Engineer: The target is a YbaB/EbfC DNA-binding family protein from Pseudonocardiaceae.

Target sequence: MTLPAGFGEPARDPDQAEARMAAWAQGLADKAARYQEVGQRTEALRLTASSPDGAVRVTVRADGALEDLEFGDRARTVPLERLSGLVMETVRQAQSGIADQVAGVMAEGLGDEDAQTRALVLDNLRSRFPDPETADDDDGPAPTAREAAPADDDEEDRPW

Starting binder: RRRSRRPPSGIRRLVMRPLKAYLAESLEEGEPLFYELAARLEASGPDPEKVRRFLSRAERIFDDARKIISRFQ

Backbone model:
């Protein structure tokens, strides 16, 4: 919750009161702009994970959506029933890095601001994309993250 | 521009909507404090016309802030 600095002090002058209000409103506008930048960077996040044997490589977006799936040569020797499971395990591994990557984007864009609101967002992401530490299967390499180069203006048509 | 229209991303729902709600709540909590300030100014005896102009400007400033927050997507 953000309140204007010095707002609780008595104001004796309407011009002073207006200046306080304008500064407060400008502060909200500036924060909205920083939130938009966080959103744009989060939309550009890509997380890649590979299965332990290199048979499967997966890339997901920060909302968990599958963007790319690649099979390596070792996939040729994996029975099909096992391969589908390996794909799903690799997807979950890639998704498990989402909250930490979004946290990094927020830290870079917001510094120490709005910690409670950010924590609620990050807790929800961690709930949706949990660590697979309880899985009995081999863990693949930790997912790697990159920011995708802007493709063909994929956000320009947003209604907002 | 690529012509495909994918569904709105889950980032808007998972990340941006809570941030927008926080900004909207900040506006809703702050706005009454400025009207309370106007009442104090009126009570302490300055020119009533100045207080009226303050209120008119305040409404415009709050309307502009709402527009910025509403366009936040």
């Amino acid at each position: 919750m953000t309140l204007p600095a010095g707002f609780g002090e008595p104001a004796r002058d309407p011009d002073q009161a207006e200046a306080r209000m304008a500064a407060w409103a400008q502060g909200l506008a500036d924060k909205a702009a920083r939130y938009q930048e966080v959103g744009q960077r989060t939309e550009a996040l890509r997380l890649t994970a590979s299965s332990p044997d290199g048979a499967v490589r997966v890339t997901v977006r920060a909302d968990g959506a599958l963007e790319d799936l690649e099979f390596g040569d070792r996939a040729r020797t994996v029975p099909l029933e096992r391969l589908s499971g390996l794909v799903m395990e690799t997807v979950r591994q890639a998704q498990s890095g989402i909250a930490d990557q979004v946290a990094g984007v927020m830290a870079e864009g917001l510094g120490d601001e709005d910690a409670q609101t950010r924590a609620l967002v990050l807790d929800n992401l961690r709930s949706r994309f949990p660590d697979p530490e309880t899985a009995d299967d081999d863990d693949g390499p930790a997912p790697t993250a990159r920011e995708a180069a802007p493709a063909d203006d994929d956000e320009e048509d947003r209604p907002w | 521009r690529r012509r495909s229209r994918r569904p709105p991303s889950g980032i808007r729902r998972l990340v941006m909507r809570p941030l927008k709600a926080y900004l909207a709540e900040s506006l809703e909590e702050g706005e009454p404090l400025f009207y309370e300030l106007a009442a104090r100014l009126e009570a302490s005896g300055p020119d009533p016309e100045k207080v009226r102009r303050f209120l008119s400007r305040a409404e415009r400033i709050f309307d502009d802030a709402r527009k910025i927050i509403s366009r936040f997507q």

Analyst: Every structure and binding effect discussed here is predicted by computation, not measured.

Engineer: The first candidate changes the binder by Arg2→His, Phe34→Met and Arg57→Thr. Arg2 has no stable contact, Phe34 meets target Phe7, Arg20, Met21 and Trp24, and Arg57 forms a salt bridge with target Glu18.

Analyst: Predicted binding is about level, so the starting binder remains the parent sequence. The pose moves, Met34 keeps only target Met21, and the bridge disappears, suggesting that neither ring nor bridge is essential.

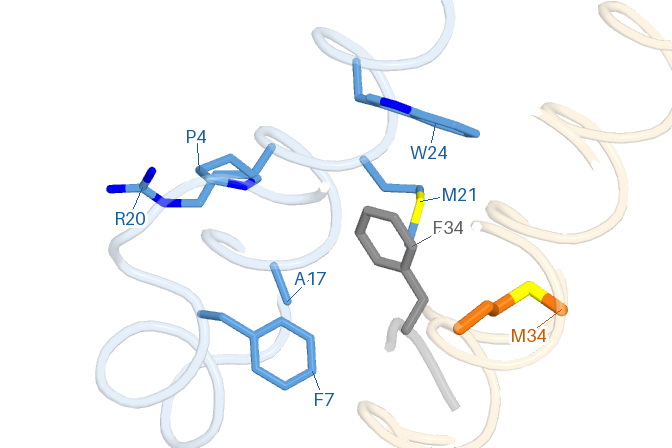
Phe34→Met near target Phe7, Met21 and Trp24, with the old side chain gray, the new orange and target residues blue. The close-ups each come from a single predicted structure, whose polar contacts are dashed; a bond that most other predictions lack is treated as absent in the text.

Engineer: What about Leu14→Tyr and Glu25→Ser? Leu14 lies against target Asp63, Leu125 and Arg128; Glu25 grazes target Met1.

Analyst: Computed binding holds steady, and the parent stays. Tyr14 hydrogen-bonds to target Arg128, perhaps offsetting its lost packing.

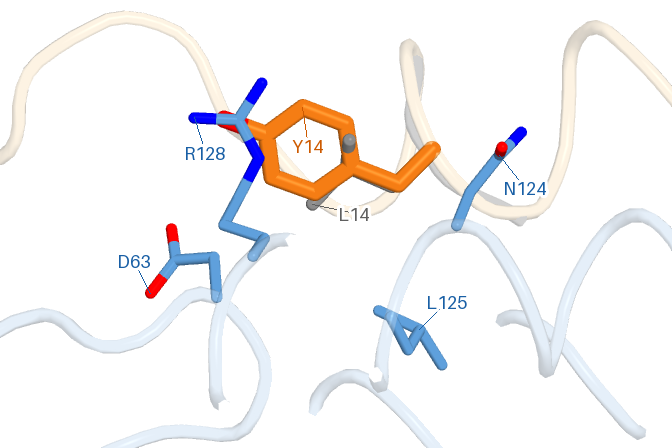
Leu14→Tyr near target Asp63, Leu125 and Arg128.

Engineer: And Val15→Ile with Gln73→Leu? Val15 touches target Val121, while Gln73 brushes target Gln36 and Arg158.

Analyst: That is a predicted loss, and is dropped. Ile15 meets target Thr42 and Met106 instead, Leu73 has no stable partner, and binder Gly10 loses its backbone hydrogen bond to target Asp63. Extra bulk may displace the start of the first helix.

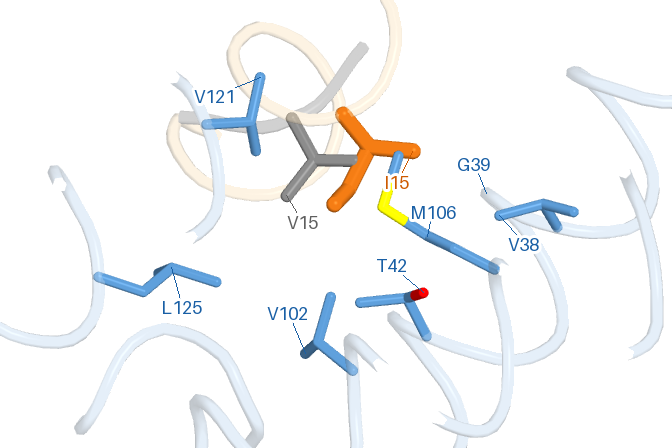
Val15→Ile near target Thr42, Met106 and Val121.

Engineer: Next come Leu14→Glu and Leu19→Glu, both in that helix. Leu14 contacts target Asp63, Leu125 and Arg128, and Leu19 target Tyr35 and Met106.

Analyst: Predicted affinity falls sharply, so both are discarded. No reliable bound arrangement emerges. Burying charges against largely hydrophobic surfaces is probably costly, though either replacement could be responsible.

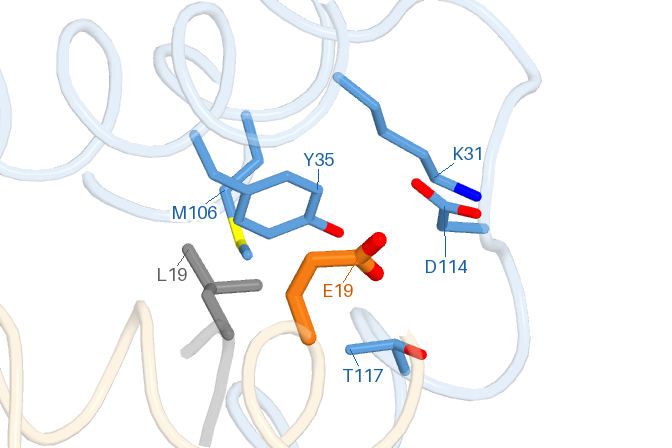
Leu19→Glu near target Tyr35 and Met106.

Engineer: How do Met16→Leu and Ile68→Met fare? Met16 rests on target Tyr35 and Gly39, and Ile68, in the second helix, on target Ala29.

Analyst: Predicted binding hardly moves, and neither is kept. Leu16 loses target Tyr35 while Met68 adds target Leu28 and Ala32, possibly an even trade.

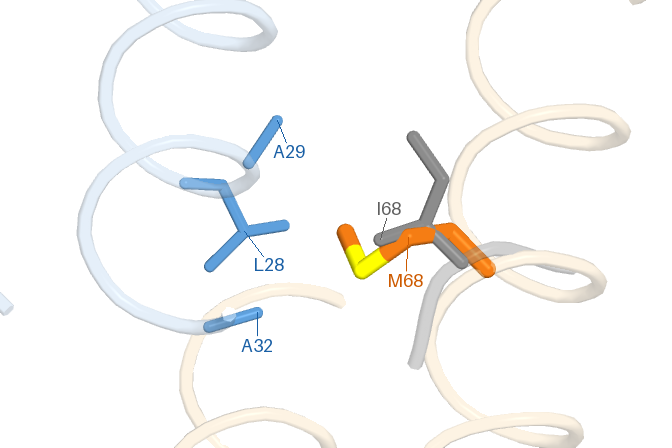
Ile68→Met near target Leu28, Ala29 and Ala32.

Engineer: Take Arg2→His, Arg12→Lys and Leu33→Gly. Arg2 has no regular partner, Arg12 touches target Trp160, and Leu33 covers target Leu3 and Phe7.

Analyst: The parent stands, with computed binding essentially unchanged. All the new residues make only glancing contact, so the old packing seems dispensable.

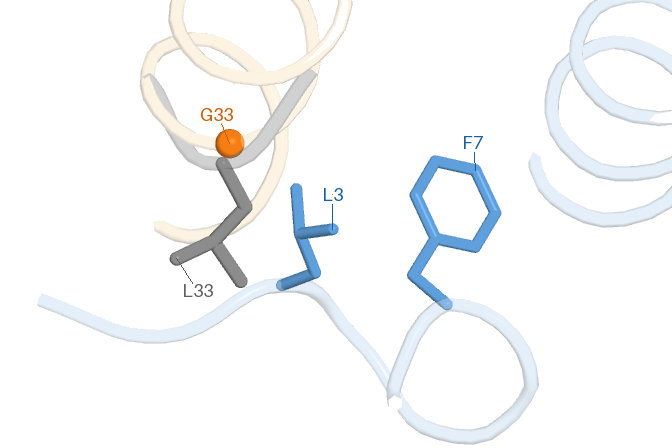
Leu33→Gly near target Leu3 and Phe7.

Engineer: What of Arg1→Lys, Phe34→Gln and Ile68→Val? Arg1 pairs with target Glu156, Phe34 sits among target Phe7, Arg20, Met21 and Trp24, and Ile68 meets target Ala29.

Analyst: Predicted affinity is similar, and none carries forward. The salt bridge goes, Gln34 retains only target Met21, and Val68 skims target Ala32. These positions appear tolerant.

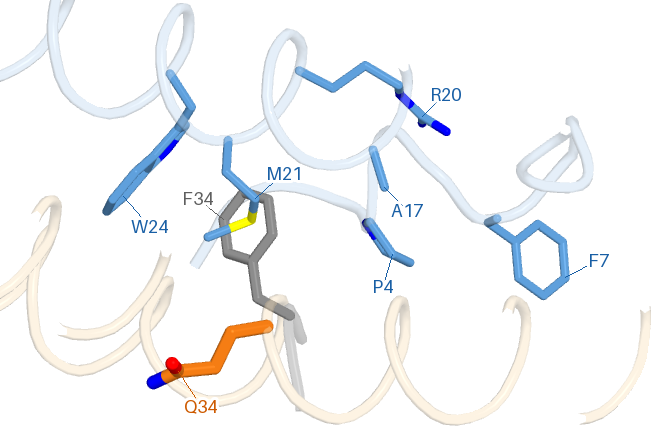
Phe34→Gln near target Phe7, Met21 and Trp24.

Engineer: Then Leu14→Phe and Glu31→Gly? Leu14 adjoins target Asp63, Leu125 and Arg128; Glu31 has no lasting contact.

Analyst: Predicted binding is weaker, so the parent stays. Phe14 keeps the same partners, but binder Phe34, Leu37 and Leu41 lose packing. Glycine may loosen the helix, although Gly33 was tolerated and the phenylalanine cannot be excluded.

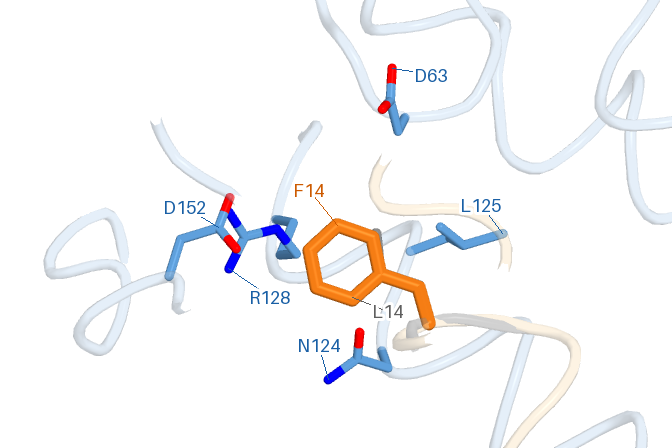
Leu14→Phe near target Asp63, Leu125 and Arg128.

Engineer: Consider Arg12→Gln, Leu33→Gln and Phe34→Trp. The old residues touch target Trp160, target Leu3 and Phe7, and the patch around target Met21, respectively.

Analyst: There is no clear predicted gain or loss, and nothing is kept. Gln12 grazes target Glu43, Gln33 preserves leucine's contacts, and Trp34 adds target Pro4. A larger ring apparently offers little here.

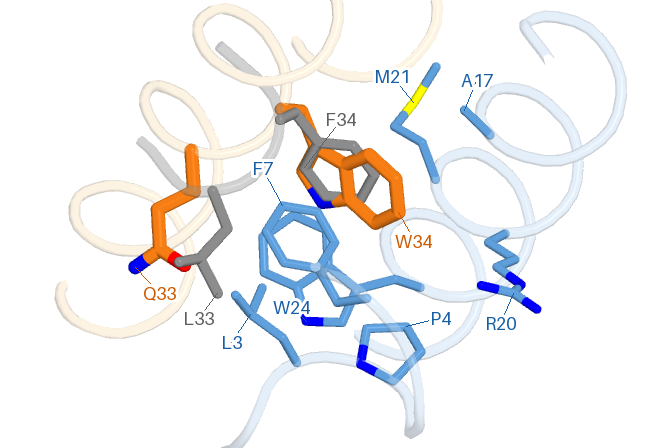
Phe34→Trp and Leu33→Gln near target Leu3, Pro4, Phe7 and Trp24.

Engineer: What happens with Leu41→Phe and Arg57→Ala? Leu41, late in the first helix, touches target Ala11, Arg12 and Pro14; Arg57 bridges to target Glu18.

Analyst: The modelled interface improves, and this becomes the parent sequence. Phe41 spans target Ala11, Asp13, Pro14 and Ala17. Ala57 still touches target Glu18 without the bridge, and binder Lys50 pairs with target Asp15. The broad ring may cover this patch better, but its effect is not isolated.

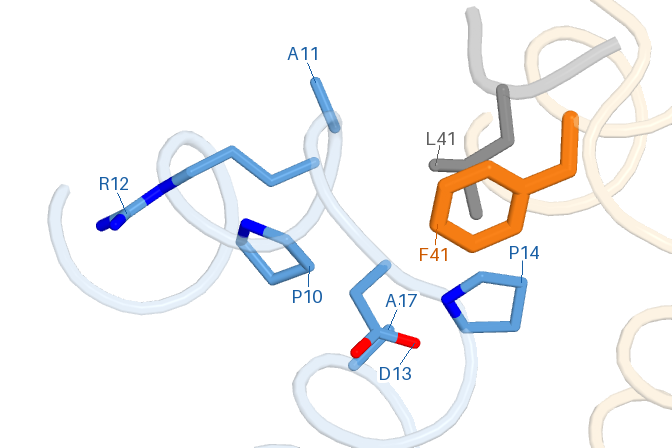
Leu41→Phe near target Ala11, Asp13, Pro14 and Ala17.

Engineer: On that parent, how about Ser26→Phe, Leu33→Val and Ala57→Tyr? Ser26 brushes target Trp24 and Leu28, Leu33 covers target Leu3 and Phe7, and Ala57 meets target Glu18.

Analyst: Computed binding goes down, so they are dropped. Phe26 reaches target Leu3, Phe7 and Trp24, Val33 keeps only Phe7, and Tyr57 moves onto target Met21 and Ala22. The rings may force the accompanying change of pose, which breaks binder Gly10's bond to target Asp63.

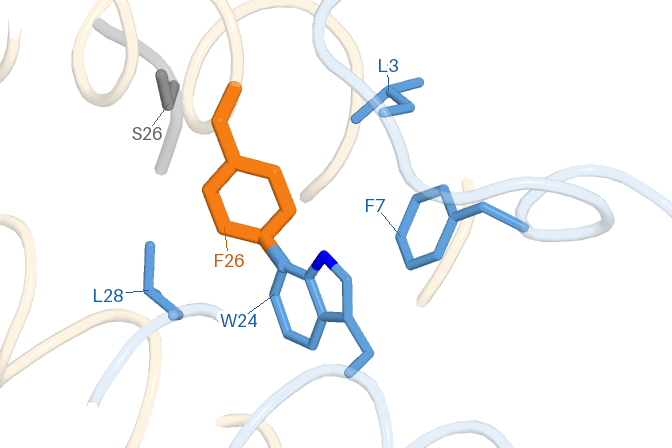
Ser26→Phe near target Leu3, Phe7 and Trp24.

Engineer: And Arg1→Ser, Ser4→Ala and Ile11→Thr? Arg1 now grazes target Asp68, Ser4 has no stable partner, and Ile11 contacts target Thr42, Glu43, Ala62 and Asp63.

Analyst: Predicted binding is comparable; the parent stays. Thr11 keeps target Thr42 and Glu43, which may suffice, while Ser1 and Ala4 hold no contact.

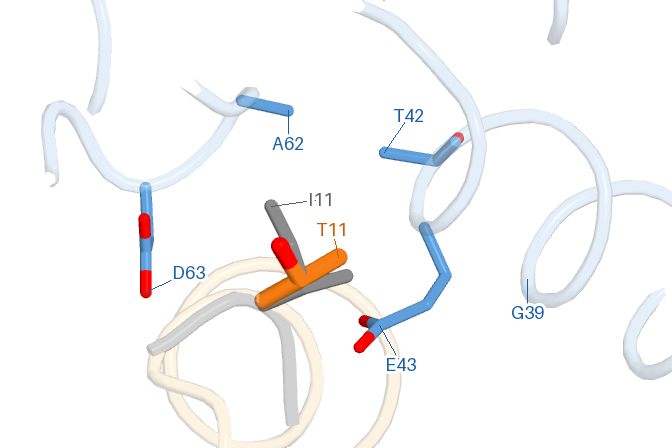
Ile11→Thr near target Thr42, Glu43, Ala62 and Asp63.

Engineer: Now Ser9→Asn, Leu19→Phe and Phe72→Leu. Ser9 hydrogen-bonds to target Glu43, Leu19 here touches just target Tyr35, and Phe72, near the binder's end, meets target Ala32, Tyr35 and Gln36.

Analyst: Predicted affinity rises, giving a new parent sequence. Phe19 nestles among target Tyr35, Met106, Leu110, Asp114, Thr117 and Arg118, while Leu72 releases Tyr35. Asn9 bonds to target Glu43's backbone, and the backbones of binder Pro7 and Pro8 bond to target Arg61. A fuller pocket and a better anchored loop could both contribute.

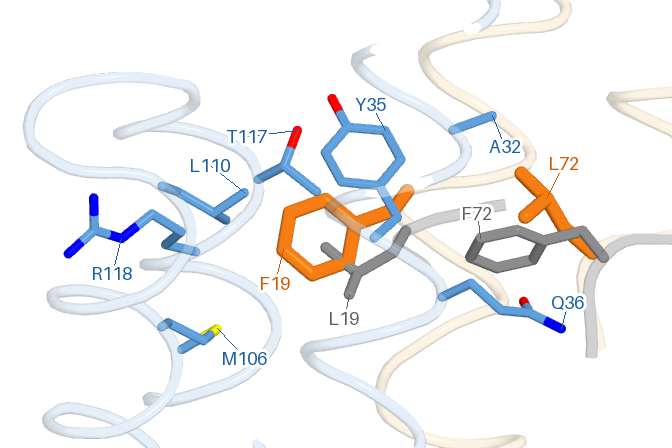
Leu19→Phe and Phe72→Leu near target Ala32, Tyr35, Met106 and Leu110.

Engineer: What do Ala65→Leu and Lys67→Thr do? Ala65 skims target Leu28, and Lys67 has no regular contact.

Analyst: Computed binding stays much the same, and neither is adopted. Leu65 reaches target Trp24, Ala25, Leu28 and Ala29; the contacts don't explain why that brings no benefit.

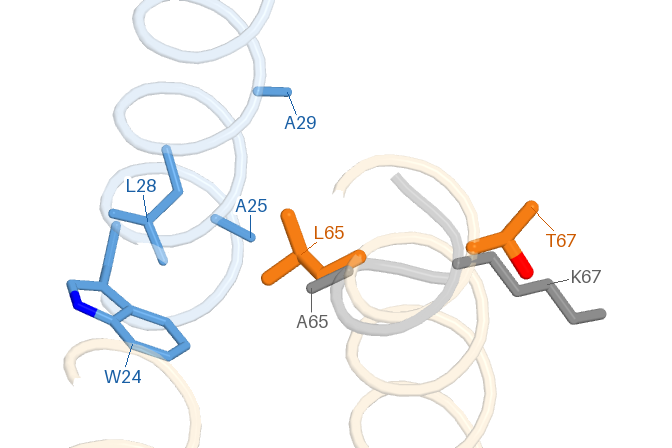
Ala65→Leu and Lys67→Thr near target Trp24, Ala25, Leu28 and Ala29.

Engineer: How about Leu33→Trp and Phe54→Gln? Leu33 lies on target Leu3 and Phe7, and Phe54, in the second helix, on target Ala17, Glu18 and Met21.

Analyst: The modelled interface deteriorates, so the parent stands. Trp33 keeps only target Phe7. Gln54 hydrogen-bonds to target Asp15 and Glu18 but leaves Met21, as does binder Ile61. Those bonds probably cannot repay the lost hydrophobic cover, though tryptophan may also matter.

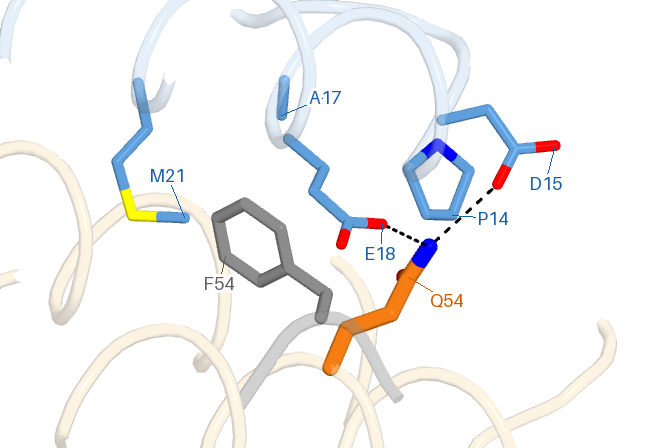
Phe54→Gln near target Asp15, Ala17, Glu18 and Met21.

Engineer: Take Leu27→Gln and Leu72→Asp. Leu27 rests against target Trp24, and Leu72 against target Ala32 and Gln36.

Analyst: The predicted loss is large, and both are discarded. Gln27 loses contact, Asp72 only brushes target Gln36, and the binder repositions, with its Phe19 leaving target Met106. One or both leucines likely act as hydrophobic anchors.

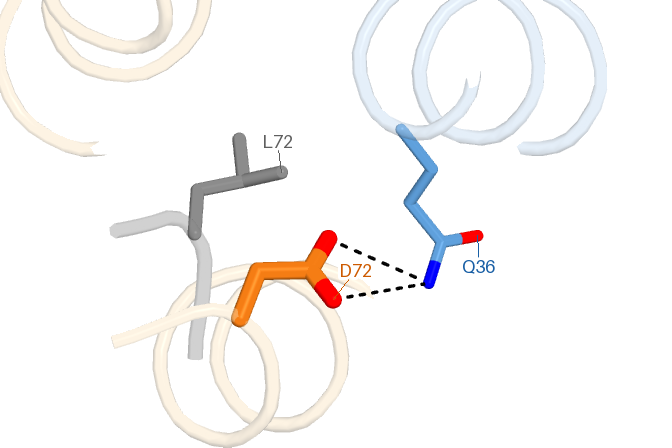
Leu72→Asp near target Gln36, with the old binder superimposed on the new pose.

Engineer: What about Pro18→Ile, Ala65→Leu and Gln73→Asn? Pro18 touches target Val121, while Ala65 and Gln73 graze target Leu28 and Gln36, respectively.

Analyst: Predicted affinity is about even, so the parent remains. Ile18 adds target Leu120, Leu65 packs more broadly, and Asn73 makes a backbone hydrogen bond with target Gln36. Binder Pro8 and Asn9 lose their hydrogen bonds, perhaps cancelling those additions.

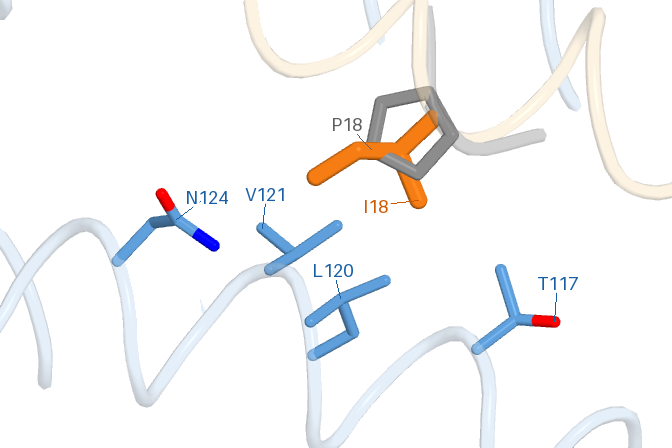
Pro18→Ile near target Leu120 and Val121.

Engineer: Which design comes out best overall?

Analyst: The one carrying Ser9→Asn, Leu19→Phe, Leu41→Phe, Arg57→Ala and Phe72→Leu. Its predicted binding is far stronger than the starting binder's, with a confidently modelled interface.

Final binder: RRRSRRPPNGIRRLVMRPFKAYLAESLEEGEPLFYELAARFEASGPDPEKVRRFLSAAERIFDDARKIISRLQ

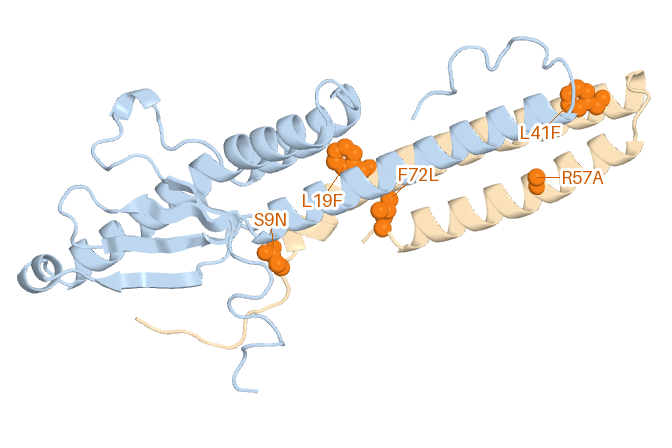
The final complex, with the target pale blue, the binder pale orange and side chains that differ from the start as orange spheres.

Engineer: What does this target want from a binder?

Analyst: The predictions favor hydrophobic packing along both binder helices, although replacements always came in groups, leaving individual credit uncertain. That means aromatic rings at binder position 19 by target Tyr35 and Met106, at 41 by target Pro14, and at 54 by target Met21. Leucine suits binder positions 14, 27 and 72, against target Leu125, Trp24 and Ala32 respectively, and alanine suffices at 57. The binder loop around Asn9 and Gly10 supplies hydrogen bonds to target Glu43, Arg61 and Asp63. Binder positions 1, 2, 12, 34 and 68 look permissive.

The predictions disfavor acidic side chains at binder positions 14, 19 and 72, polar ones at 27 and 54, and possibly extra bulk at 15, 26 and 57 or glycine at 31. Added contacts alone do not ensure a predicted gain.